The target was a YlxR domain-containing protein from the Terrabacteria group, and the sequence used may be a single domain of it. The site lay across a helix and the neighbouring strand and loop residues. The binder was an antibody Fv, numbered sequentially along each chain. Nothing here was measured: every structure and every effect on binding came from prediction.

Target sequence: MKKVPLRMCVVTRNREEKRNLLRIVKTPTGEIQVDTTGKLNGKGAYITKSKEVLEIAKKNKALDRALELEIPESIYEEIEKYI

Starting design: VH: QVQLPESGPRLVKPSETLSLTCSVSGESISNSKFHWTWIRQHPGKGLEWIGNINYRRSLNYSPSLKTRLTISIDTSKNQFYLRLNSATAADTAVYYCARSRSATLSPGIILHRMDVWGQGTTVTVSS VL: DIVMTQSPLSLPVTPGEPASISCRSSQSVELRNIISVVDWYLQKPGQSPQLLIYLAFIQNSGVPDRFSGSGSGTYFTLKISRVEAEDVGVYYCMQTLQDPPTFGQGTKVEIK

Co-folded model of the target and the binder:
Amino acid sequence: MKKVPLRMCVVTRNREEKRNLLRIVKTPTGEIQVDTTGKLNGKGAYITKSKEVLEIAKKNKALDRALELEIPESIYEEIEKYI
Amino acid sequence: QVQLPESGPRLVKPSETLSLTCSVSGESISNSKFHWTWIRQHPGKGLEWIGNINYRRSLNYSPSLKTRLTISIDTSKNQFYLRLNSATAADTAVYYCARSRSATLSPGIILHRMDVWGQGTTVTVSS
Amino acid sequence: DIVMTQSPLSLPVTPGEPASISCRSSQSVELRNIISVVDWYLQKPGQSPQLLIYLAFIQNSGVPDRFSGSGSGTYFTLKISRVEAEDVGVYYCMQTLQDPPTFGQGTKVEIK
């Protein structure tokens, strides 16, 4: 059985199995997308799929720092669909 | 709708055992997301956490009460219990049971919040 | 034990005006320097406590937007942007980072 790779949640700084995380990508054109496939090109940041982590991310701007741009509210709304 | 009524004797004599039951309805006490919690409120004073238990009987006790305190659970009856030996007048309080919802933010670290409370029951320790 | 100290202990308010309650911990209640493990409860007259705010700033489901929480380290604040008559009662802060969990002594909010 293949072991799932670990990634770090940018909010908690914990390393977790990728399946418990949601990838948020800054594409080469500078767009922010939620990446459920793991295949989108660009700079990725991971967050734990939880309400608490999402609310902390909004408050402390963890995704904005990780991706080096302002995260649109529409992206946070899209993330909520997967939690 | 989850409800947590407390029950038991309302008058306890000094040196005897204070015993209460929390009956959980609308939710399984065996749900691994929760700890089942006792809290009390002394007359004219604030709140004091007593302890909790989960369905696997993992226990946490207030250090100040630990030597007199037993918390237990009966998953078949969907109930959990408080037993406090050697009661004194200082144990007179309103006793609440509460559900502590867990969130795991980090390995080995579980955050708790008490999102459902019983209505409370007054226990008087008096001769 | 972590001591939680609230101020003020009594807070007379005028409906429609803002109110603020502070809570100070005797030592840091931050998990990994990221998350403040402080919750706020309201006990309305004759009722059991109800959860308002958790993790210092997250509103519990069904809590009106006029309630907000803030703070970090050892100092935390609950704010009511416009007080309503139904907001009277005793407000408690609580830390659950270290055992035993501990409450503040309470702040009684009442209409002037």

At the start, heavy L105, heavy S106 and light R32 hydrogen-bonded to target N14, and heavy R113 formed a salt bridge with target E52. Light Y54, L55, F57 and I58 lay along the target helix carrying E52, E55, I56 and K59.

## Step 1

Heavy S to R at position 106 and light I to M at position 58 made predicted binding weaker. S106 had bonded to target N14, and I58 had rested against target E52 and E55. The variant could not be placed reliably, so neither swap could be singled out. The starting design was kept.

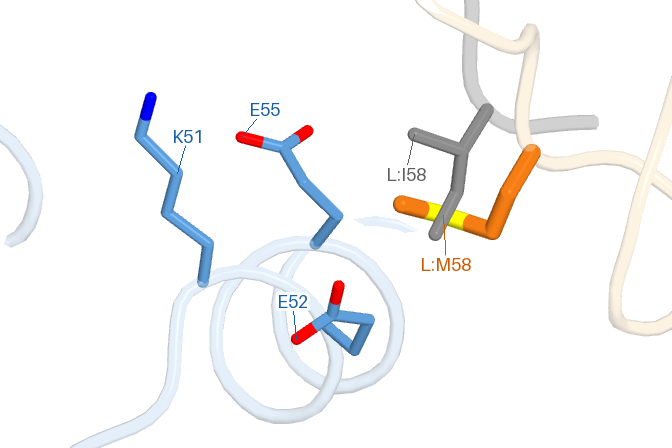
Light I to M at position 58 near target K51, E52 and E55, with the old side chain gray, the new one orange and target residues blue. In every panel, a dashed line is a polar contact in that particular model; a bond that most other predictions lack is treated as absent in the text.

## Step 2

With heavy L to F at position 105 and P to H at position 107, computed binding was essentially unchanged. F105 gave up the backbone hydrogen bond to target N14 but met target T12 and I56, perhaps an even trade. H107, like the proline, only grazed N14. Neither swap was adopted.

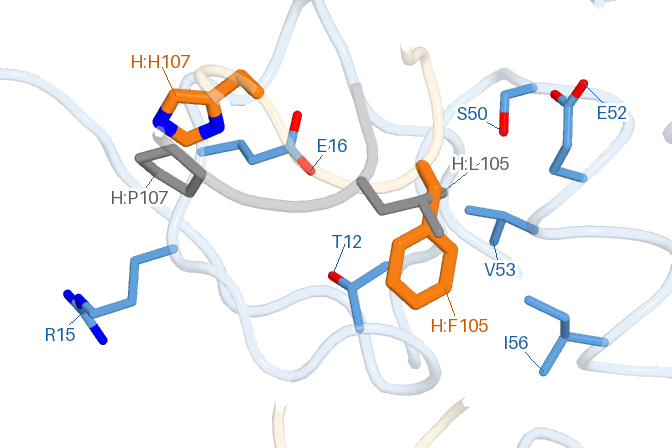
Heavy L to F at position 105 and P to H at position 107, with target T12, E16, E52, V53 and I56.

## Step 3

Heavy T to I at position 104 and R to Y at position 113 gave a better predicted binder. Position 104, previously without steady contact, now bonded through its backbone to target S50. This came despite Y113 losing the salt bridge to target E52 and light I35 slipping off target I56.

Heavy L105 now bonded to target T48 and leaned on E52 and V53, suggesting that CDR-H3 had settled differently. Both swaps went forward in the best design so far.

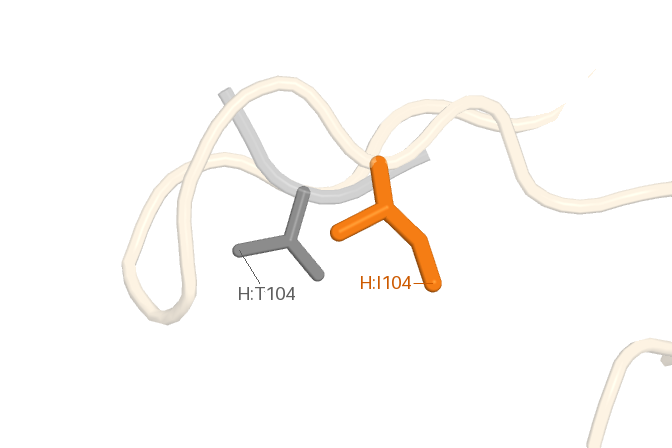
Heavy T to I at position 104, with no target residue close enough to draw.

## Step 4

Light R to Y at position 32 and F to R at position 57 were predicted to be severely damaging, and were dropped. R32 had bonded to target N14, while the F57 ring had covered target E55, I56 and K59. No trustworthy pose emerged, though a charged arginine would plausibly be a poor substitute beside I56 and K59.

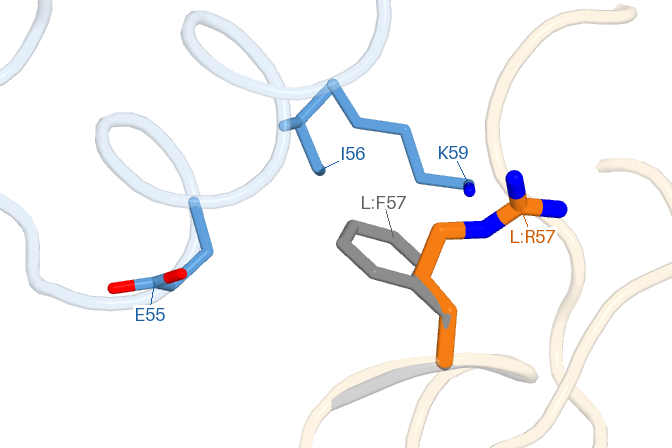
Light F to R at position 57, overlaid on the earlier pose near target E55, I56 and K59.

## Step 5

Heavy L to V at position 105 came with light I to G at position 35, Y to A at position 54 and L to E at position 55. Computed binding fell sharply, and all were discarded. The pose was uncertain, but alanine could not keep Y54's hydrogen bond to target E52, and a glutamate replacing L55 may have repelled that same acid.

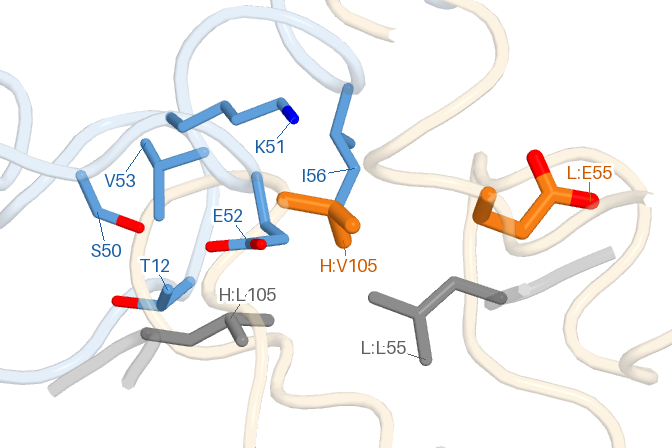
Heavy L to V at position 105 and light L to E at position 55, overlaid on the earlier pose near target T12, E52, V53 and I56.

## Step 6

Light F to W at position 57 and I to F at position 58 made a much poorer predicted binder. W57 held only target K59, losing E55 and I56, while F58 kept E52 and E55. Light L55 left target E52 and heavy S106 loosened against N14, although light I34 and I35 gained contacts. The larger rings may have fitted the helix badly, and neither was kept.

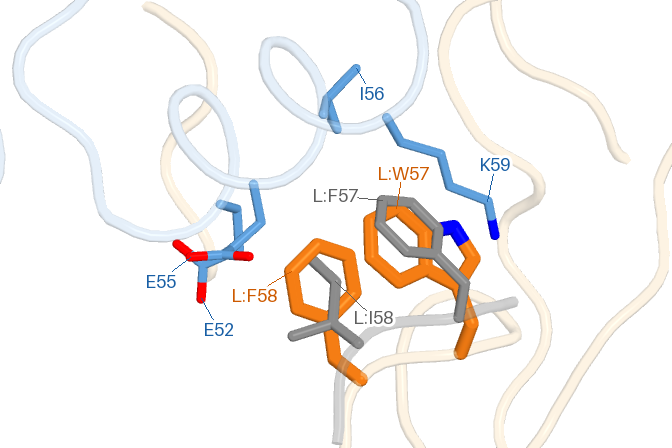
Light F to W at position 57 and I to F at position 58, with target E52, E55, I56 and K59.

## Step 7

The swaps were heavy I to L at position 104 and P to I at position 107, with light L to F at position 55 and I to Q at position 58. Predicted binding was far weaker, so they were abandoned. The old residues had reached target S50, E16, E52 and E55, but without a dependable pose the cause stayed unclear.

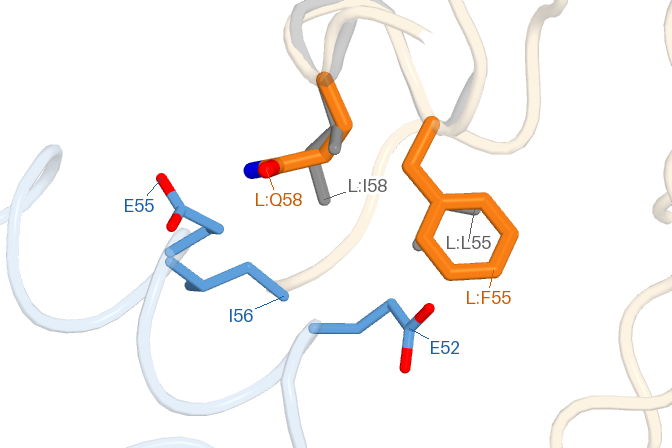
Light I to Q at position 58 and L to F at position 55, overlaid on the earlier pose near target E52, E55 and I56.

## Step 8

Heavy S to T at position 106, P to T at position 107 and I to N at position 109 accompanied light I to T at position 34. Computed binding went down. T106 lost the bond to target N14, T107 left E16 and N109 left T12, while light T34 stayed against R13. New bonds from heavy Y113 to target E52 and light R32 to target R13 apparently did not compensate. None was retained.

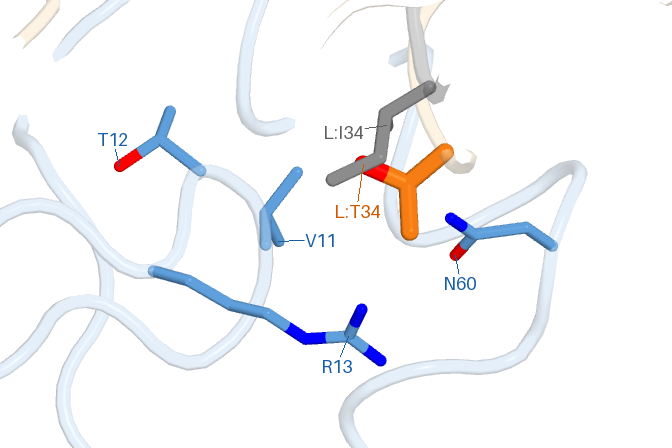
Light I to T at position 34, with target V11, T12, R13 and N60.

## Step 9

Heavy I to Q at position 104, L to F at position 105 and S to R at position 106, plus light F to R at position 57, greatly weakened predicted binding. These positions had engaged target S50, T48, N14 and the helix. As in the earlier variants carrying either arginine, no credible pose was found. The best design so far stood.

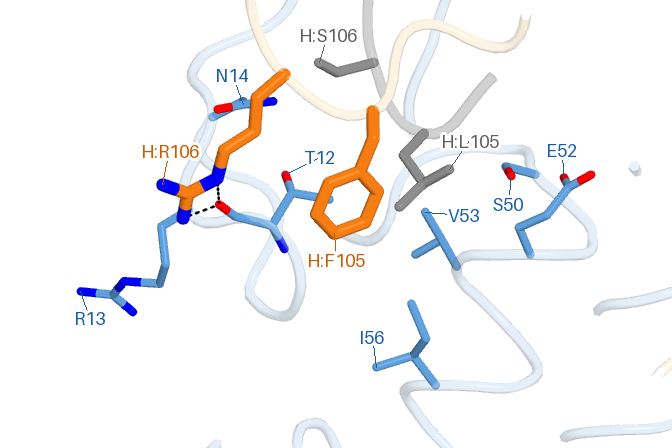
Heavy L to F at position 105 and S to R at position 106, with target T12, N14, S50, E52, V53 and I56.

## Step 10

Heavy A to I at position 103 and Y to W at position 113, with light I to M at position 34 and I to Q at position 35, gave a poorer predicted binder. I103 and W113 pressed against target E52 and Q35 against I56, while M34 lost R13. The pose shifted, and the heavy backbone bonds to target S50 and T48 disappeared, possibly displaced by the added bulk. The set was rejected.

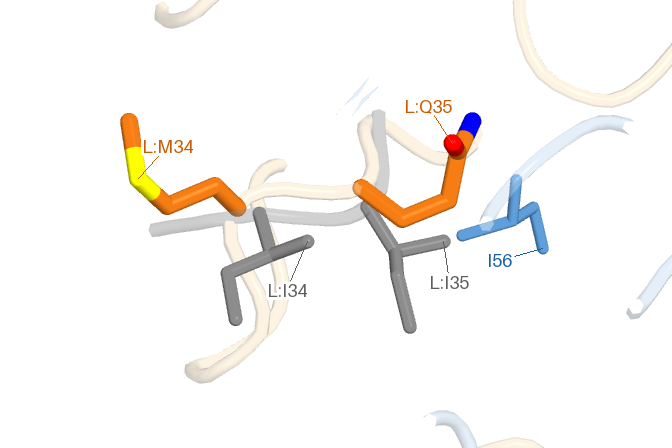
Light I to M at position 34 and I to Q at position 35 near target I56, with the old binder overlaid on the new pose.

## Step 11

Heavy L to P at position 105 joined light R to Y at position 32, I to M at position 34 and Y to W at position 54. The combination was predicted to be heavily damaging and was set aside. Its pose was unresolved. Proline lacks a backbone NH, which may have cost the bond to target T48, and the residues bonding to target N14 and E52 from the light chain had also been replaced.

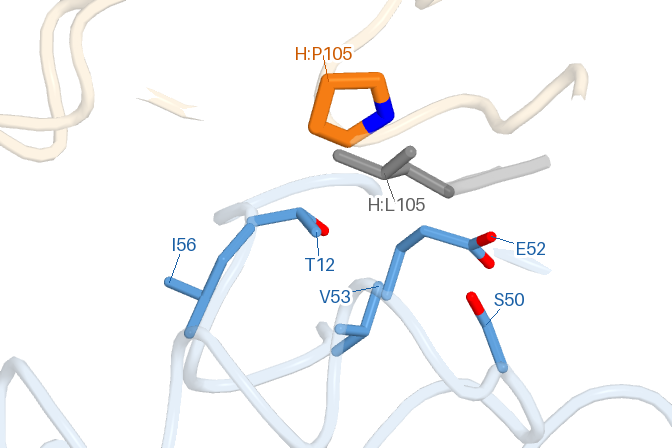
Heavy L to P at position 105, with target T12, S50, E52, V53 and I56.

## Step 12

Computed binding dropped steeply with heavy A to H at position 103 and L to K at position 105, plus light Y to R at position 54 and F to E at position 57. R54 formed a salt bridge with target E52, and E57 bonded through its backbone to K59 but left E55 and I56. H103 merely brushed E52, and the heavy backbone bonds to T48 and S50 vanished. The new polar contacts seemed a poor exchange, and nothing was kept.

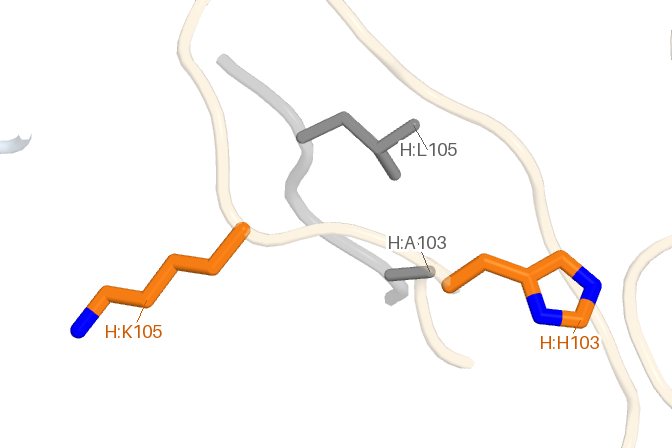
Heavy L to K at position 105 and A to H at position 103, with the old binder overlaid on the new pose and no target residue close enough to draw.

## Step 13

After heavy L to N at position 105 and P to D at position 107, predicted binding was weaker. N105 lost target T48, E52 and V53, and D107 only skimmed E16. Asparagine probably suited the surface around V53 poorly, and aspartate may have been repelled by E16. Both were discarded.

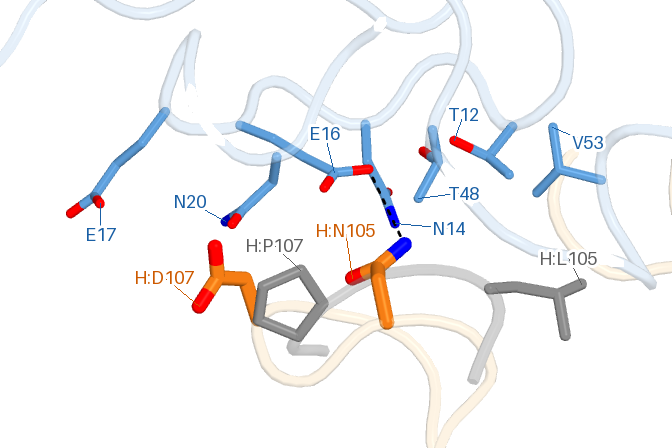
Heavy L to N at position 105 and P to D at position 107, with target N14, E16, T48 and V53.

## Step 14

The heavy chain took H to K at position 35, L to T at position 59, P to A at position 107 and M to A at position 114. Computed binding went up. A107 made a backbone hydrogen bond to target E16, plausibly using the NH that proline lacks, and light I35 returned to target I56. The other swapped positions made no steady contact, though indirect effects remained possible. All were carried forward.

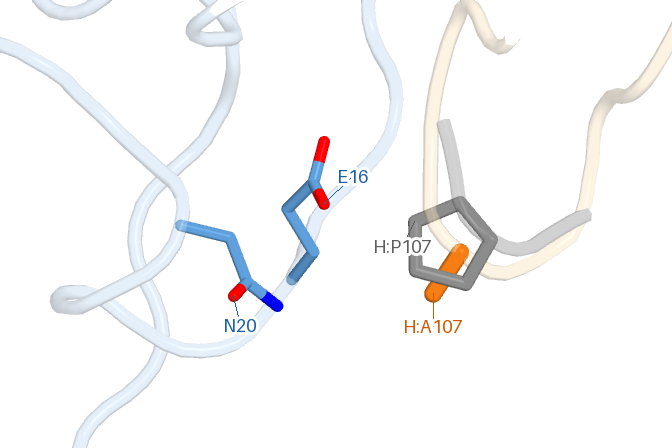
Heavy P to A at position 107, with target E16 and N20.

## Step 15

Heavy S to A at position 102 and L to I at position 105 were predicted to be advantageous, and both were kept. Position 102 stayed clear of the target. I105 preserved the backbone bond to target T48 but lost V53, and light I34 left target R13. The contacts did not explain the gain.

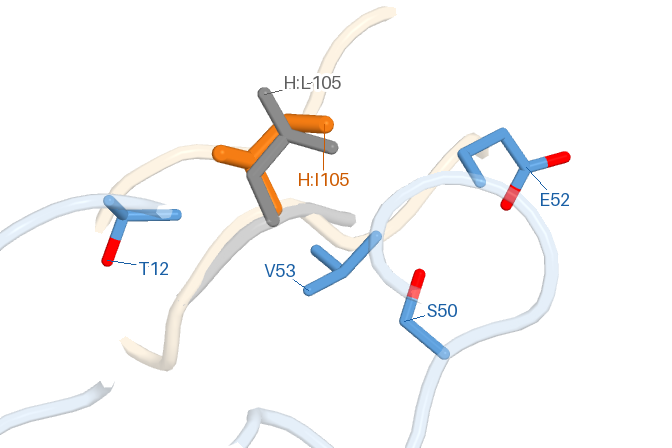
Heavy L to I at position 105, with target T12, S50, E52 and V53.

## The final design

The step 15 design, combining the swaps of steps 3, 14 and 15, was the best overall. It was a far better predicted binder than the start, with moderate confidence in its interface.

Final design: VH: QVQLPESGPRLVKPSETLSLTCSVSGESISNSKFKWTWIRQHPGKGLEWIGNINYRRSTNYSPSLKTRLTISIDTSKNQFYLRLNSATAADTAVYYCARSRAAIISAGIILHYADVWGQGTTVTVSS VL: DIVMTQSPLSLPVTPGEPASISCRSSQSVELRNIISVVDWYLQKPGQSPQLLIYLAFIQNSGVPDRFSGSGSGTYFTLKISRVEAEDVGVYYCMQTLQDPPTFGQGTKVEIK

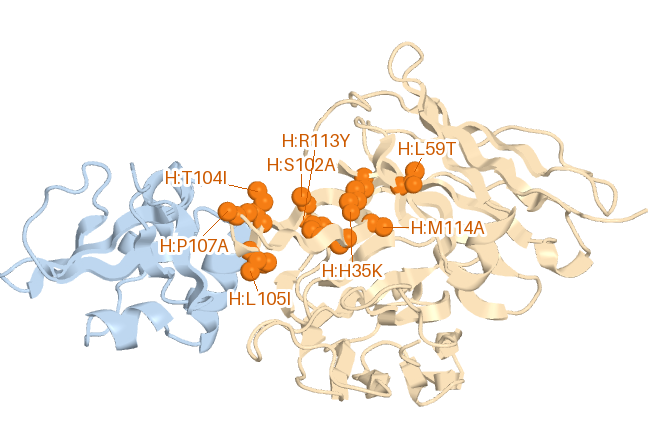
The final complex, with the target pale blue, the binder pale orange and side chains that differ from the start as orange spheres.

The predictions favored a CDR-H3 that bound largely through its backbone: heavy I104 to target S50, I105 to T48 and A107 to E16. That pointed to aliphatic residues at heavy 104 and 105, and a small one with a free NH at 107. Target N14 took hydrogen bonds from heavy S106 and light R32.

Along the target helix, they favored the original light chain: Y54 bonding to E52, aliphatic L55 and I58 beside that glutamate, I35 against I56, and F57 spanning E55, I56 and K59. Heavy A103 also rested against E52, and a salt bridge there was not required.

The changes to avoid appeared to be larger rings at light 57 and 58, charge at light 57, polar residues or proline at heavy 105, and replacement of heavy S106. Since swaps always came in groups, these remained inferences from combined effects.